# A nanobody against a fish C-type lectin domain

A phenylalanine at the very start of the target chain is the landmark of this site, with a helix on one side of it and a short run of strand and loop residues on the other. The target is a C-type lectin domain-containing protein from Percomorphaceae, possibly a single domain of it, and the binder is a nanobody. All structures and outcomes here come from computation, and none has been tested experimentally.

Target sequence: FRYFGTFRTWARAERDCLSLGAQLASVHSFLEHHQIQNLISESGGGNQETWIGASDAEENSIWFWSDGTIFQFTSWCGGQPNNAGGKQSCVVMNHSVNACWNDEQCTASRPYVCVKKR

Starting nanobody: QVQLQESGGGLVQAGGSLRLSCAASGNTSNINVTGWYRQAPGKERELVASITSGGSTYYADSVKGRFTISRDNAKNTVYLQMNSLKPEDTAVYYCAALISYYDPDDGWYGEYEEYWGQGTQVTVSS

Numbering runs sequentially along each chain and follows no antibody scheme. Every mutation is in the binder, and each mutant is built on and compared with the incumbent, the best design so far.

At the start, the binder's CDR1, CDR2 and framework cover the target helix from F30 to N38. CDR3 touches that helix too and reaches over to target F1, R2 and C114 to K116.

## L98I+D106S

Predicted binding, given L98I+D106S, stays about level, and the starting design remains the incumbent. In CDR3, L98 lies against target L31, E32 and Q35, whereas isoleucine reaches only L31. S106 keeps the hydrogen bond that D106 makes to target R2, plausibly because that bond involves backbone.

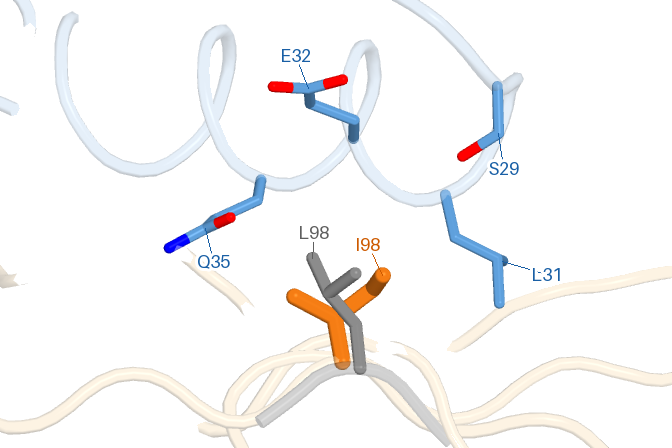
L98I beside target S29, L31, E32 and Q35, with the old side chain gray, the new one orange and target residues blue. In every panel, a dashed line is a polar contact in that particular model; some don't hold up in repeat predictions, and the text doesn't count them.

## L98W

With L98W introduced, modelled affinity falls sharply, and the mutation is discarded. No reliable binding pose emerges. The space against target L31, E32 and Q35 accepts leucine or isoleucine but is probably too tight for an indole ring.

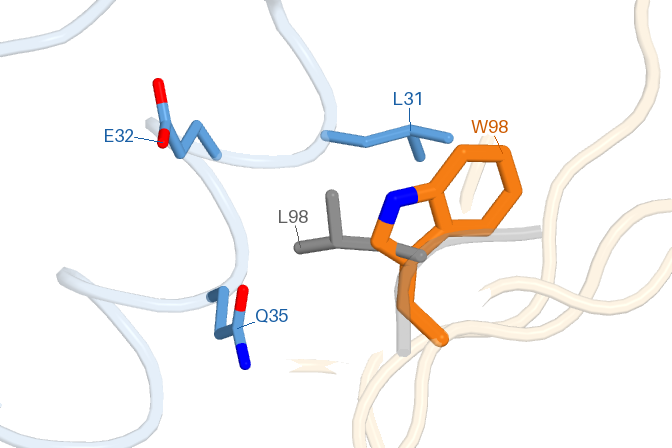
L98W with target L31, E32 and Q35.

## T52H+S56N

The T52H+S56N mutant surpasses the incumbent in predicted binding and replaces it. In CDR2, T52 rests on target H34 and N38. Histidine keeps both and extends to target Q35, adding packing and a hydrogen bond. Position 56 still bonds to target H34, now through backbone. A polar ring suits this amide-rich helix face, though neither mutation is tested alone.

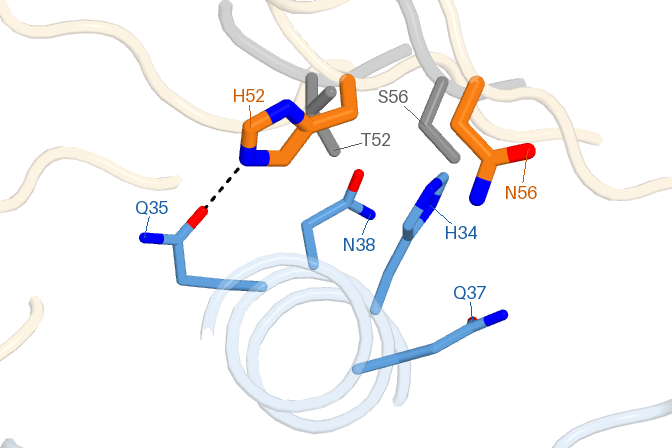
T52H and S56N with target H34, Q35, Q37 and N38.

## G35R+Y58S

The predicted change in binding for G35R+Y58S is a large decrease, so neither is kept. In the incumbent, G35 of CDR1 grazes target L31, and Y58 of CDR2 leans on target F30. The mutant cannot be placed with confidence. Arginine may crowd a spot that had no side chain, while serine gives up an aromatic contact, and either could be responsible.

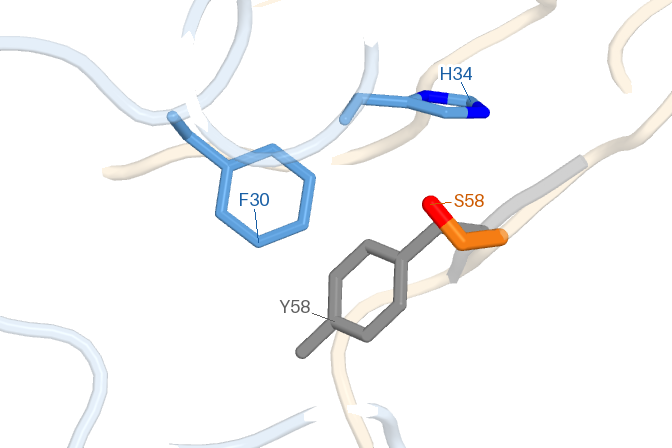
Y58S with target F30 and H34, the mutant laid onto the earlier design's pose.

## E111N

Computed binding, given E111N, barely moves, and the incumbent stands. This CDR3 residue leaves target K117 to touch target F1 and hydrogen-bond to E32 and Q35. Meanwhile binder Y112 loses its packing on those last two residues, so the gains and losses may cancel.

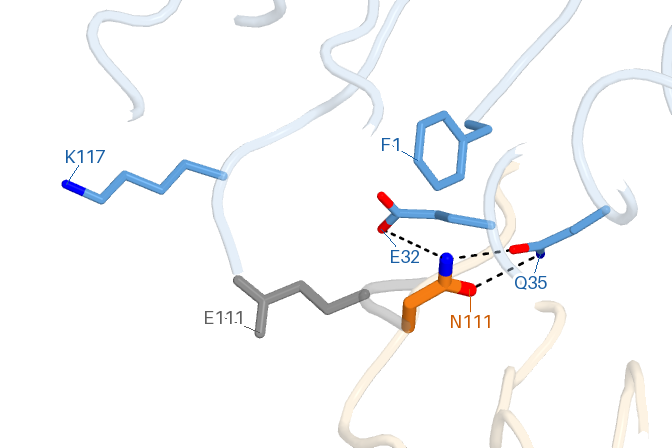
E111N with target F1, E32, Q35 and K117.

## S50D

With S50D introduced, predicted affinity drops steeply, and serine stays. S50 in CDR2 hydrogen-bonds to target H34, but the aspartate mutant has no trustworthy pose. A larger, charged group is probably costly to bury close to target F30 and L31.

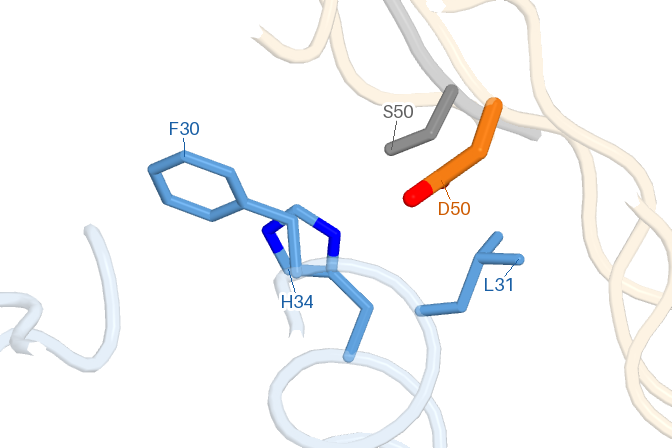
S50D with target F30, L31 and H34.

## L98I+Y109H

The L98I+Y109H mutant trails the incumbent badly in modelled binding and is dropped. Y109 in CDR3 pairs its backbone with that of target F1 and lays its ring on F1 and L39. The mutant yields no dependable pose. Since L98I was tolerated in an earlier pair, suspicion falls on the more polar histidine, though it is not isolated.

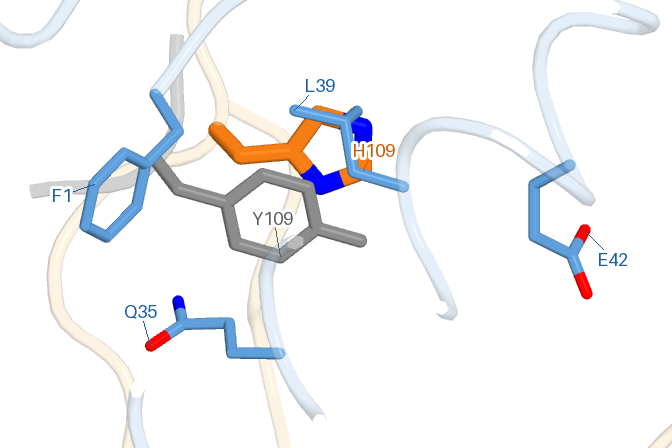
Y109H with target F1, Q35, L39 and E42.

## Y109T+Y112H

For Y109T+Y112H the prediction is a decrease in binding, and both tyrosines stay. T109 retains the backbone bond to target F1 but loses the packing on F1 and L39. Also in CDR3, H112 gains a hydrogen bond to target E32 while giving up target Q35 and I36, and binder H52 loses Q35 as well. The new polar contacts apparently fail to repay the lost ones.

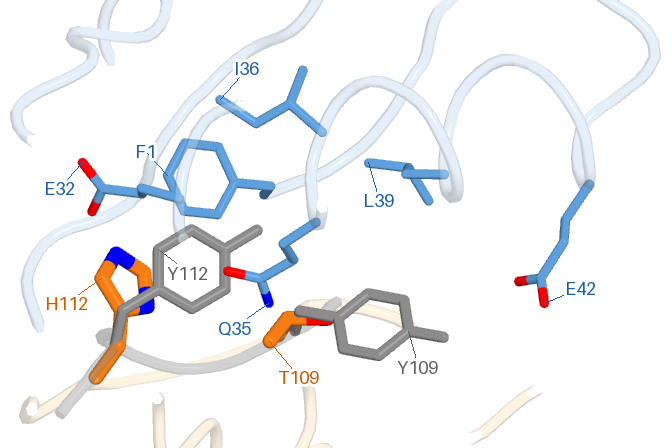
Y109T and Y112H with target F1, E32, Q35, I36, L39 and E42.

## Y58F+D106M

Expected binding, given Y58F+D106M, is roughly unchanged, as is the incumbent. F58 keeps target F30 and adds H34 and Q37. M106 trades the backbone bond to target R2 for packing on K116. Neither the tyrosine hydroxyl nor the aspartate appears essential.

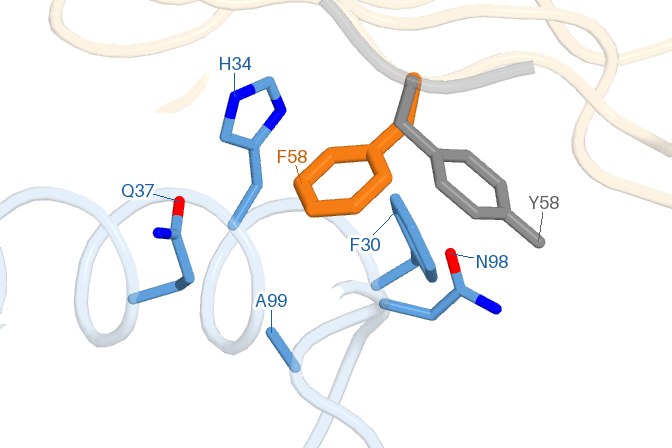
Y58F with target F30, H34, Q37, N98 and A99.

## W108F+E111N

With W108F+E111N introduced, predicted affinity rises greatly, and this mutant becomes the incumbent. W108 in CDR3 sits in a pocket formed by target F1, R2, F4, L20, A22, C114, V115 and K116. Phenylalanine keeps all but F4 and L20. N111 leaves target K117 and only brushes R118.

E111N alone made little difference, which points to W108F or to the combination. The smaller ring may seat more comfortably, but the contacts do not explain so large a gain.

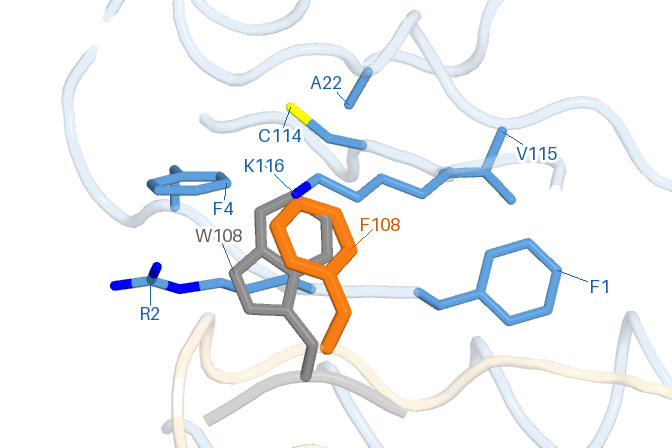
W108F with target F1, R2, F4, A22, C114, V115 and K116.

## N32R

The N32R mutant exceeds the incumbent in computed binding and is carried forward. This CDR1 position rests against target Q35 both before and after. No new salt bridge or hydrogen bond appears, so the contacts leave the improvement unexplained.

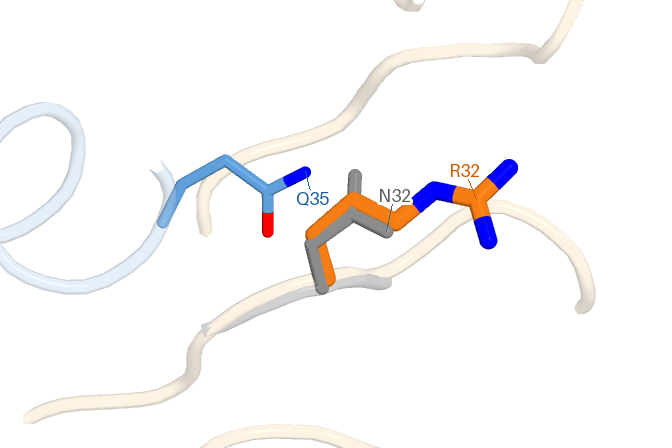
N32R with target Q35.

## A97V+F108R

The modelled effect of A97V+F108R on binding is a large decrease, and the pair is rejected. Position 97 in CDR3 skims target L31 either way. R108 leaves the pocket that phenylalanine fills and scarcely reaches target F1. The pose shifts, and binder D106 and Y109 lose their backbone bonds to target R2 and F1. A positive charge likely suits neither the pocket's nonpolar lining nor target R2 and K116, although A97V may contribute.

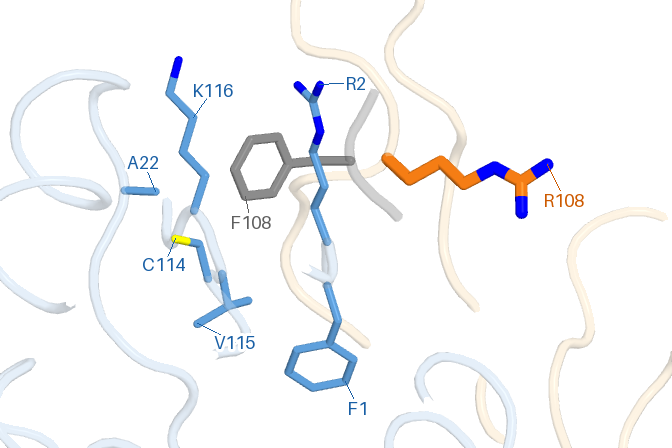
F108R with target F1, R2, A22, C114, V115 and K116.

## Y112Q

Predicted binding, given Y112Q, holds about steady, and the incumbent keeps its tyrosine. Y112 by now touches target F1 and hydrogen-bonds to its backbone, and glutamine retains only the packing. Binder S100 takes over from H52 in bonding to target Q35. An aromatic ring seems optional at 112 in this design.

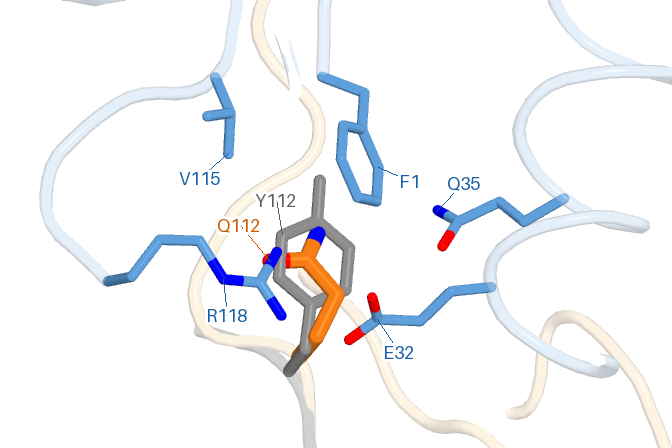
Y112Q with target F1, E32, Q35, V115 and R118.

## S100N+Y112W

With S100N+Y112W introduced, expected affinity falls a long way, so both are set aside. In CDR3, N100 turns a marginal contact with target Q35 into a hydrogen bond. W112 stays on target F1 but loses the bond to its backbone. Glutamine lost that bond harmlessly, so crowding by either larger side chain is a likelier cause, though the contacts do not show it.

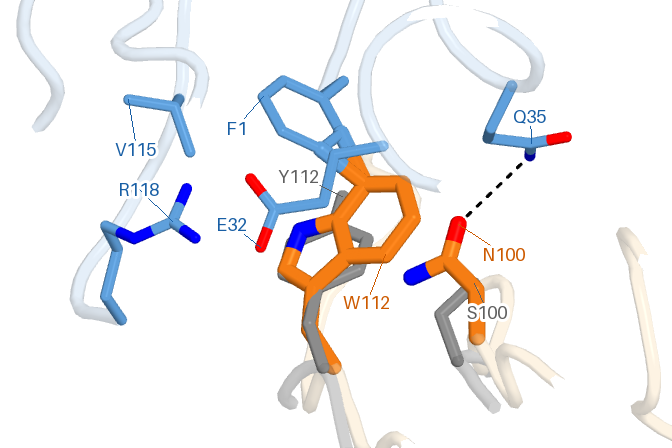
S100N and Y112W with target F1, E32, Q35, V115 and R118.

## I51Y+F108Q

The I51Y+F108Q mutant lags far behind the incumbent in predicted binding and is not kept. No credible pose is found. Glutamine removes the ring from the pocket beside target F1. I51 in CDR2 hardly meets target H34, so tyrosine there might instead disturb the nanobody's own packing. The two effects cannot be separated.

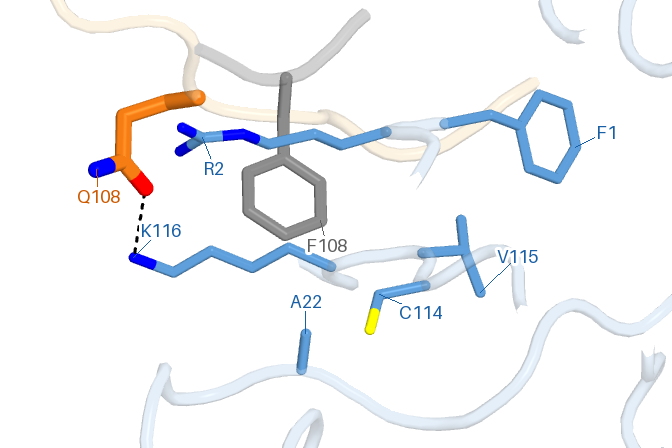
F108Q with target F1, R2, A22, C114, V115 and K116.

## The resulting design

The best design carries N32R+T52H+S56N+W108F+E111N. It has a confidently modelled interface and is predicted to bind far better than the start.

Final nanobody: QVQLQESGGGLVQAGGSLRLSCAASGNTSNIRVTGWYRQAPGKERELVASIHSGGNTYYADSVKGRFTISRDNAKNTVYLQMNSLKPEDTAVYYCAALISYYDPDDGFYGNYEEYWGQGTQVTVSS

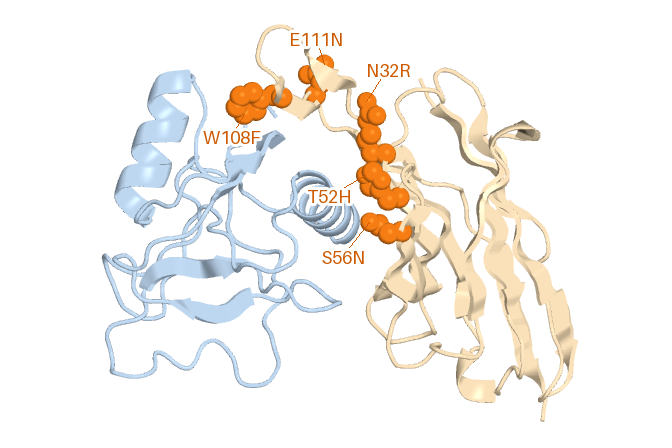
The whole final complex, target pale blue and binder pale orange, with side chains that differ from the start as orange spheres.

## What this target wants

The predictions favor an aromatic side chain at binder position 108, in the pocket between target F1, R2, A22 and C114 to K116, with phenylalanine in the best design. Next to it, they favor Y109, which pairs backbones with target F1 and covers L39.

Along the helix, they favor a polar CDR2, with small, neutral S50 bonding to target H34, and H52 and N56 together engaging H34, Q35 and N38. Binder Y37 and L47 cover the nonpolar patch at target F30 and L31, a medium aliphatic residue suits position 98, and arginine is preferred to asparagine at 32. Positions 106 and 111 appear more forgiving, and 112 accepts glutamine.

The predictions argue against aspartate at 50 and tryptophan at 98. Less certainly, since the evidence comes from pairs, they disfavor polar or charged residues at 108, replacing Y109, and added bulk at 35, 51, 100 or 112.